Nanobody variants against a PilT protein-like protein from Methanospirillum

Target, the PilT protein-like protein or possibly one domain of it: MNYLFDTHALITLFHNEPGHEIVQSIFEEIENGKADGFISTVTLTELKYLYFKRFGEDESEKRLHPILTSNLTIIPVTISIALSAGSIKKAGISLADAIIASTAREIQAVVVTGDTHFSEMGIEMKKYM

Starting binder, a nanobody (VHH): EVQLVESGGGLVQPGGSLTLSCAASGSTVNILKIAWYRQAPGKKRELVAGINSEGLTGYADSVKGRFTISRDNAKNSVYLQMNSLRAEDTAVYYCAVHVMVKTVRRHWGQGTLVTVSS

Folding the sequences together gives this model.
């Protein structure tokens, strides 16, 4: 099983927010090699923005380091993913979410998310809230 | 397709050292991540160490400070230097790589046995 984590899922996991137990159980499968876990480079941009805005540069680096060194595999936004995201993007869907949906389709992943709108884009999701 | 050849396993005394190697060959050009896992008898498989495409490394707490993962991009090879080995490090060690061609796939090696005994 391939899992693609969105920004909120990663924050939930790494900061023990409500719903973290479900995300943690998925992460344990990934650490055991029973499943594969992924994050998009666009999600790194969103995490950096949120951490930098709230905590400043030094703290943002500290909070990103465990994510960057985790067993999650980073997927770049390739030309194919970018062009497919452009076909998914429409009003009410952020560019980041369109890129996540495009990535999930390309790597045949289930999106781990607290949001319901990925199913509206025809993407299988694992909701933790 | 991608093929993985693991080597370097064997018998070593406690406190000793071994270097495991994992060579990737085939038509793939984009390795996203390389990781070592281990599985001791009766235990769940566990991550030991990983290295991503930017060269960032991560380690399981049980091996930090004793094990070092490194890669040689020219040879498409990854190494696990294991120092200060303990009996609890006895396991079959597997390398795995994520490569991206049209979709992402994980490939496993056959495993190499490391035994640490008195």

The site centres on the target's strand residues D36, F38, T73 and I75. Around them lie loop residues, including G33, S70, N71 and P76, and helical residues, including E31, L68, E106 and I107. Residues are numbered sequentially along each chain, not by an antibody scheme.

In the starting design, the binder's CDR1 places L32 and K33 against target T73, and CDR2 rests L56 on target L68. CDR3 brings H98 and R106 to target D36, while its M100 and V104 cover a hydrophobic patch formed by target F38, I75 and I107. The framework takes part too, with Y37 and L47 meeting target N71.

Every structure and outcome here is computed, and none is measured. Each trial mutates the template, meaning the best design so far, and is judged against it.

1. In this binder, N52→G with L56→D is predicted to reduce binding. Both positions are in CDR2. In the template, binder N52 only grazes target L68 and I74, while binder L56 lies against L68. The variant has no reliable modelled position on the target, so its new contacts are unknown. A carboxylate is a poor partner for a leucine, and glycine can loosen a loop, so either mutation could be responsible. The starting design remains the template.

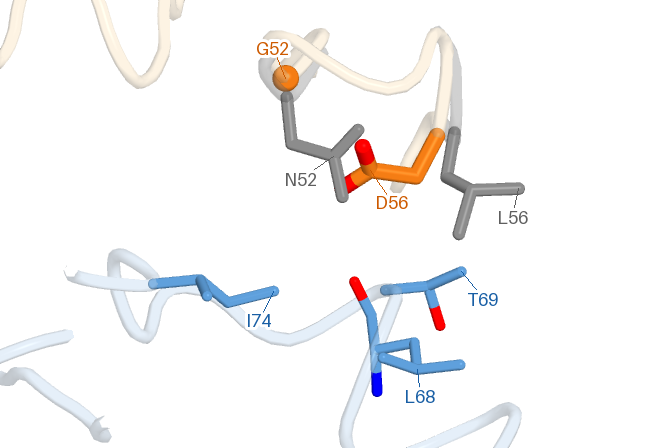
Binder N52→G and L56→D near target L68, T69 and I74, with old side chains in gray, new ones in orange and target residues in blue. Here and below, any dashes link polar atoms that lie close in one sampled model; the text follows the consensus of the predictions, so the two can differ.

2. Introducing I34→M and K102→R into the binder raises its predicted affinity for the target. Binder position 34, in CDR1, has no steady target contact with either side chain. Position 102, in CDR3, keeps its positive charge and only brushes target E106, before and after. Elsewhere, the binder's framework W108 comes to rest on target G33. A small adjustment in how the nanobody sits is possible, but the contacts at the mutated positions do not explain the gain. Both mutations enter the template.

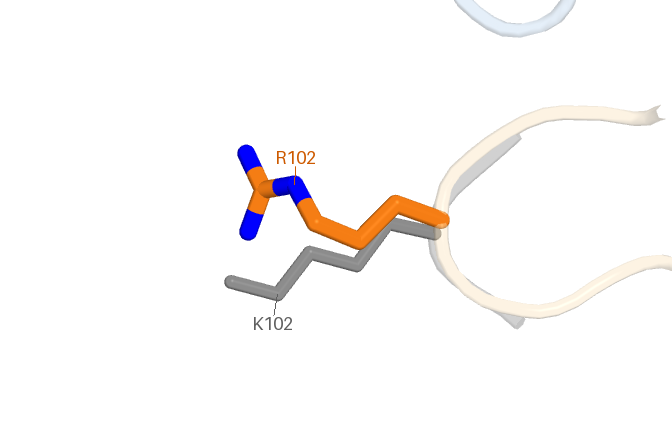
Binder K102→R, with no target residue near enough to be drawn.

3. The R106→K variant of the binder roughly keeps its predicted affinity. In the template, this CDR3 arginine forms a salt bridge with target D36, lies against G33 and D36, and donates a hydrogen bond to the backbone of target A35. Lysine retains the salt bridge and the packing at D36 but gives up the rest. This suggests that the charge pairing matters more than the extra contacts of the guanidinium group. With no clear gain, the template keeps R106.

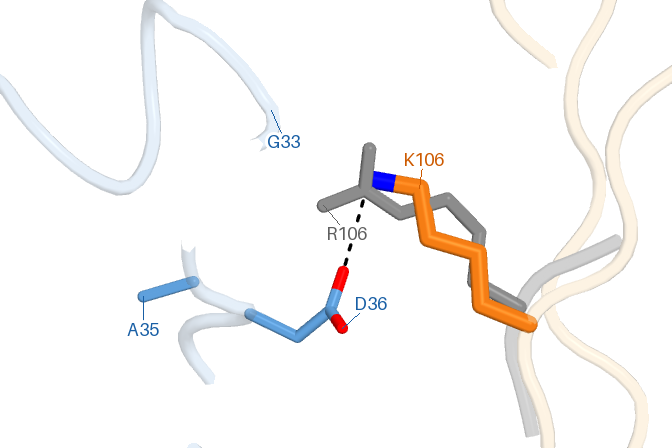
Binder R106→K beside target G33, A35 and D36.

4. With K33→S and V104→H, interaction with the target is predicted to be strongly disfavoured. In the template, K33 of CDR1 lies along target T73 and hydrogen-bonds to the backbone of target S70, while V104 of CDR3 sits on target F38 and I107. No trustworthy complex emerges for the variant. Serine may be too short to reach the loop, and histidine may be too large and polar for the hydrophobic patch, but their effects cannot be separated. Neither is kept.

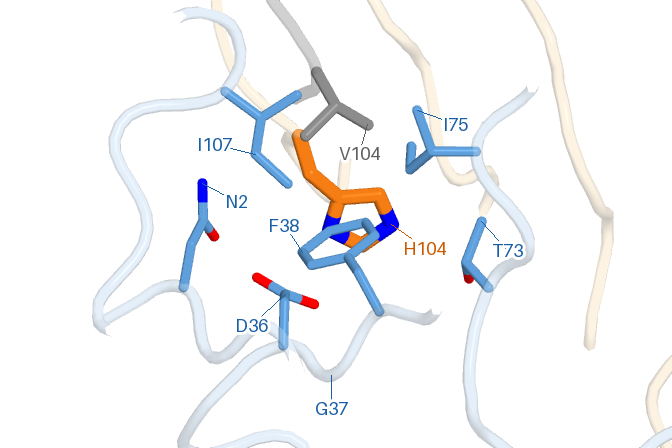
Binder V104→H among target residues including F38, I75 and I107.

5. The variant carrying L56→A and V104→T is predicted to bind the target far less tightly than the template does. Its placement is too uncertain to show new contacts. Alanine removes most of the CDR2 side chain that covers target L68. Threonine has nearly the shape of valine, but brings a hydroxyl to the position facing target F38 and I107. Both mutations take nonpolar surface away from nonpolar partners, a plausible cause of the loss, though the share of each is unknown. The template is unchanged.

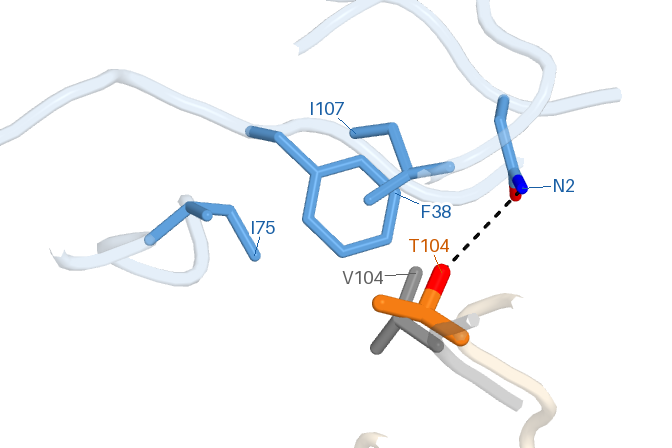
Binder V104→T with target N2, F38, I75 and I107.

6. In this binder, E54→A boosts predicted binding. Neither side chain at this CDR2 position holds a steady contact with the target, so the effect is probably indirect. Nearby, binder N52 gains a hydrogen bond to the backbone of target L68, while binder R106 stops packing against target G33. Removing the glutamate may let CDR2 settle more favourably, or may relieve long-range repulsion from the site's acidic residues. A54 is carried forward.

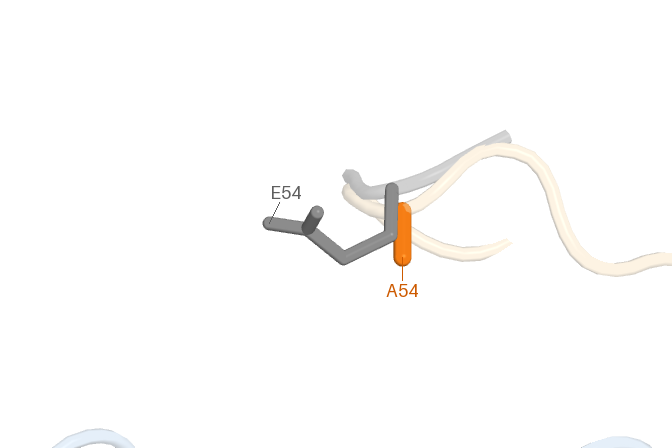
Binder E54→A, with no target residue close enough to appear.

7. Introducing M100→Y into the binder raises its computed affinity for the target. Methionine at this CDR3 position touches only target I75. Tyrosine keeps that contact, extends over target P76, T78 and I107, and hydrogen-bonds to target E106. Its chemistry appears to suit a hydrophobic patch with a polar rim, since the ring can cover nonpolar surface while the hydroxyl finds a partner at the edge. Y100 joins the template.

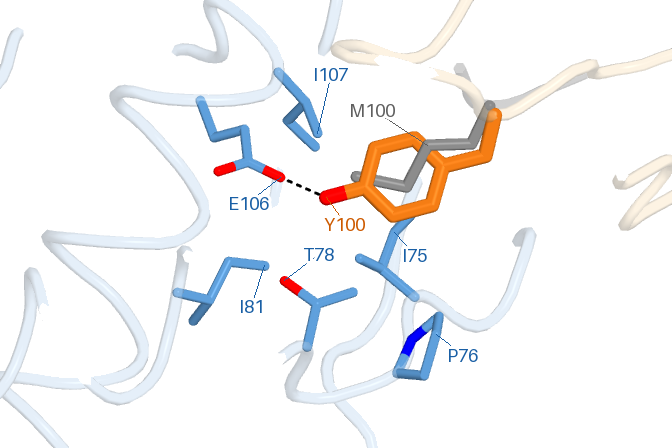
Binder M100→Y with target I75, P76, T78, I81, E106 and I107.

8. The L32→R variant of the binder loses a great deal of predicted affinity. The template's leucine, in CDR1, leans on target T73, and the arginine variant finds no convincing binding position. This stretch of the target continues through I74, I75 and P76 and has no acidic side chain. A long, charged residue probably pays for shedding water there without finding a partner. The template retains L32.

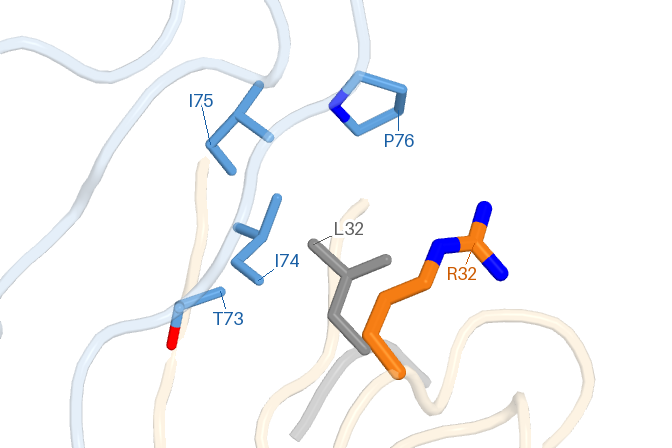
Binder L32→R beside target T73, I74, I75 and P76.

9. With K33→N and Y100→M, interaction with the target is expected to be strongly disfavoured. At binder position 33, asparagine still touches target T73 but loses lysine's packing on N71 and its hydrogen bond to the S70 backbone. At position 100, methionine keeps only target I75, giving up P76, T78, I107 and the bond to E106. Binder V104 also loses touch with target I75. The interface thus thins under both CDR1 and CDR3, which may explain the size of the drop. Neither mutation is kept.

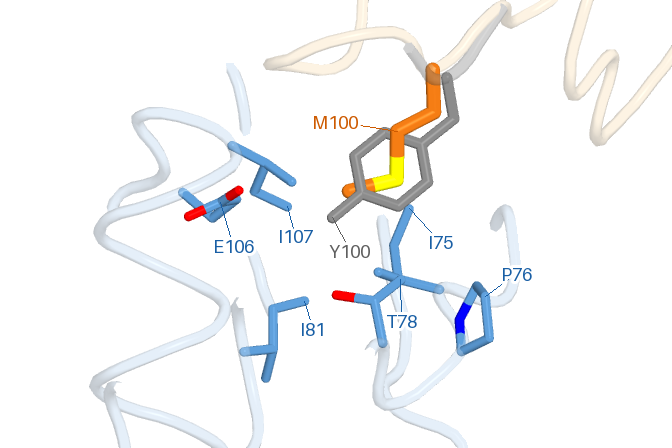
Binder Y100→M with target I75, P76, T78, I81, E106 and I107.

10. The R106→W variant is modelled as binding far less tightly than the template. Arginine here pairs with target D36 and hydrogen-bonds to the backbone of target G33, whereas the tryptophan variant cannot be placed with confidence. Compare trial 3, where lysine keeps the charge and is tolerated. The contrast points to a need for a positive partner for D36, although the rigid bulk of the indole ring may also interfere. R106 stays.

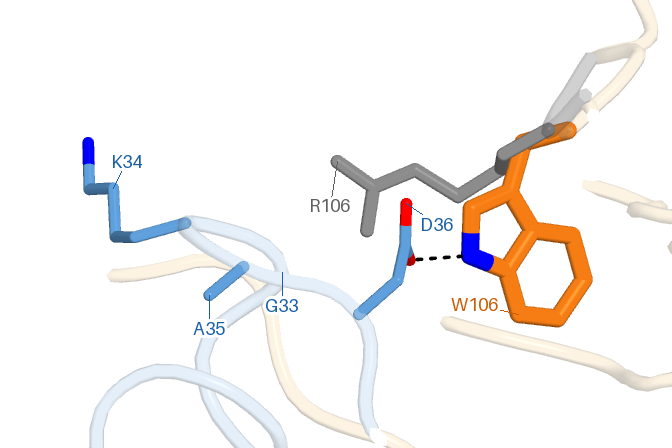
Binder R106→W beside target G33, K34, A35 and D36.

11. In this binder, N52→L sharply reduces predicted binding. The template's asparagine ties CDR2 to the backbone of target L68 through a hydrogen bond. Leucine is similar in size, but its side chain cannot make that bond, and no dependable complex is obtained. Earlier templates dock without the bond, so its absence may be only part of the cause. A nonpolar group pressed against a polar backbone could add a penalty of its own. The template keeps N52.

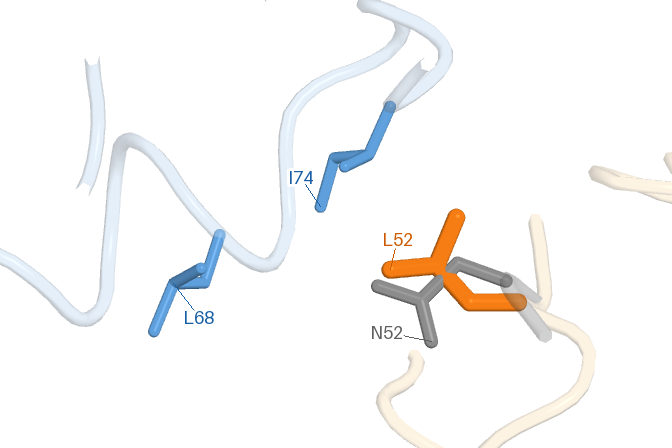
Binder N52→L near target L68 and I74.

12. Introducing H98→R into the binder greatly lowers its predicted affinity for the target. This CDR3 histidine occupies the middle of the site, where it fits against target D36, F38 and T73 and hydrogen-bonds to D36 and T73. Arginine might seem a good match for the aspartate, yet the variant has no well-defined binding position. The likely reasons are that the space suits a compact ring and that binder R106 already supplies a positive charge. H98 is retained.

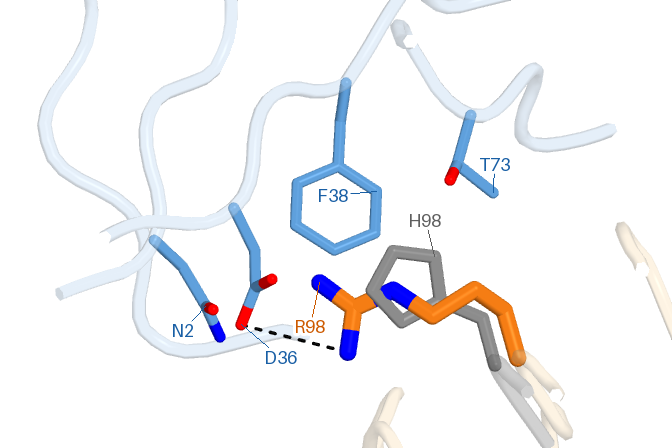
Binder H98→R among target N2, D36, F38 and T73.

13. The G58→Q variant of the binder suffers a large loss of computed affinity. Glycine at this CDR2 position scarcely reaches target T69. Glutamine lies against target T69, S70 and N71 and hydrogen-bonds to the N71 backbone, but binder N52 loses its bond to target L68. More contacts need not make a better design: the added side chain may wedge CDR2 out of its preferred position. The template keeps G58.

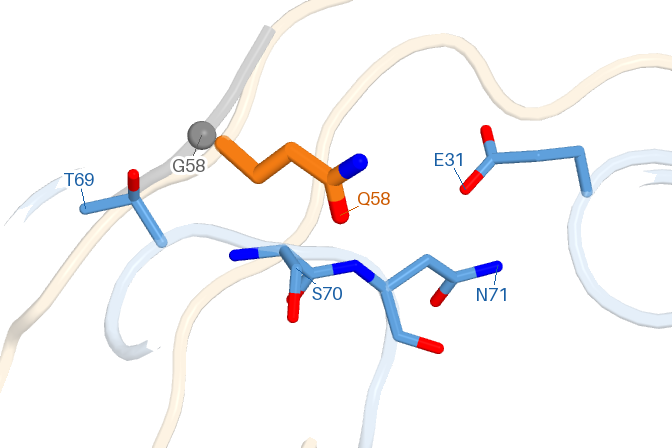
Binder G58→Q with target E31, T69, S70 and N71.

14. With K33→N, interaction with the target is predicted to be disfavoured. As in trial 9, the binder's asparagine holds on to target T73 but loses the contact with N71 and the hydrogen bond to the S70 backbone. Lysine's reach, and perhaps its charge, appears useful at this loop. The loss is smaller than in trial 9, which uses the same template, supporting a separate contribution from binder Y100. K33 stays.

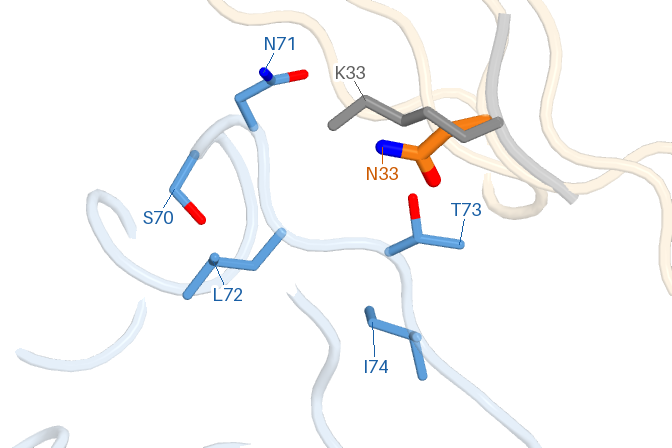
Binder K33→N beside target S70, N71, L72, T73 and I74.

15. The variant carrying V29→S and L32→I is predicted to bind more tightly than the template. Both mutations are in CDR1. Binder position 29 has no lasting target contact in either form, and isoleucine at 32 rests on target T73 just as leucine does. Binder H98 even loses its hydrogen bond to T73. These contacts do not account for the improvement, and neither mutation can be credited alone. Both pass into the template.

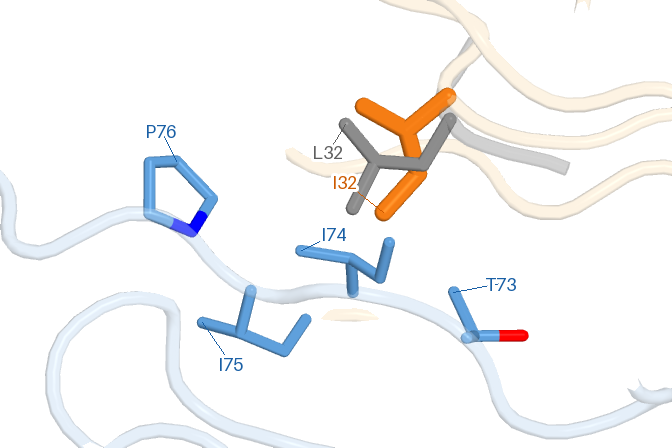
Binder L32→I beside target T73, I74, I75 and P76.

16. In this binder, I32→L with Y100→L greatly reduces predicted binding. Binder position 32 still meets target T73, and binder H98 regains its hydrogen bond to that residue. The larger structural change is at position 100, where tyrosine spans target I75, P76, T78 and E106 and hydrogen-bonds to E106, while leucine touches only P76. This suggests that hydrophobicity alone is not enough there, though the return to leucine at 32 may also cost something. Neither mutation is adopted.

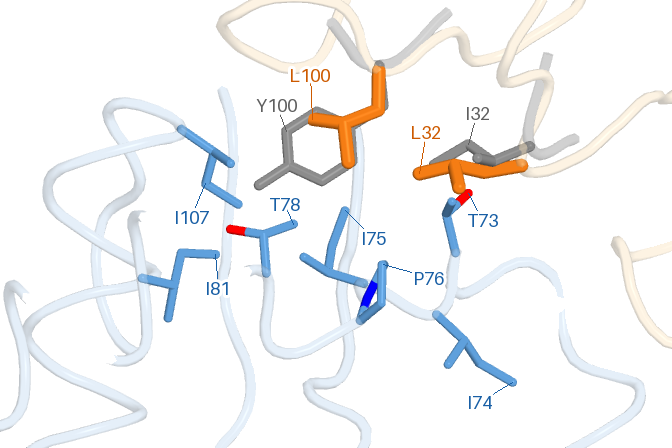
Binder I32→L and Y100→L with target residues including T73, I75, P76 and T78.

17. Introducing K33→N and Y100→M into the binder lowers its predicted affinity by a wide margin. In the current template, binder K33 hydrogen-bonds to both the side chain and the backbone of target N71, and binder Y100 stretches from target I75 to E106. The variant yields no credible complex from which to read new contacts. The result agrees with trial 9 and indicates that S29 and I32 do not compensate for this pair of mutations. The template stands.

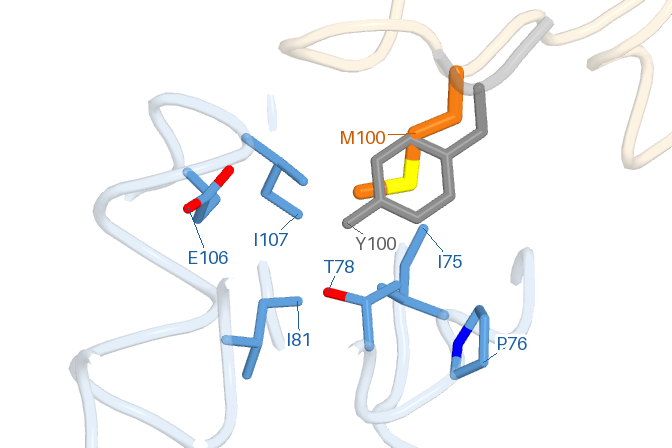
Binder Y100→M near target I75, P76, T78, I81, E106 and I107.

The best design of the series is the one from trial 15, which differs from the start by V29→S, L32→I, I34→M, E54→A, M100→Y and K102→R. It is predicted to bind far better than the starting design, and its interface is modelled with confidence.

Its sequence: EVQLVESGGGLVQPGGSLTLSCAASGSTSNIIKMAWYRQAPGKKRELVAGINSAGLTGYADSVKGRFTISRDNAKNSVYLQMNSLRAEDTAVYYCAVHVYVRTVRRHWGQGTLVTVSS

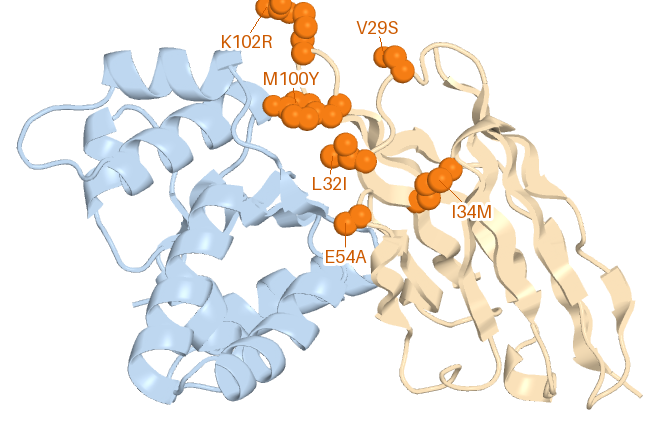
The whole final complex, with the target in pale blue, the binder in pale orange and the side chains that differ from the start as orange spheres.

What this target wants, as far as the predictions go, begins with CDR3. They favour tyrosine at binder position 100 to cover target I75, P76 and T78 and bond to E106, a compact histidine at 98 against target D36, F38 and T73, and arginine or lysine at 106 to pair with D36. A small hydrophobic residue such as valine at 104 appears to suit target F38, I75 and I107, though this position is changed only alongside others.

In CDR1, the predictions favour an aliphatic side chain at 32 against target T73 and a long lysine at 33 to reach the target's S70 and N71 loop. In CDR2, they favour asparagine at 52 for the backbone of target L68, alanine over glutamate at 54, glycine at 58 and, on the evidence of paired mutations only, leucine at 56. They weigh against arginine at binder positions 32 and 98, leucine at 52, added bulk at 58, methionine or leucine in place of Y100, and a large neutral ring where position 106 meets the target's aspartate.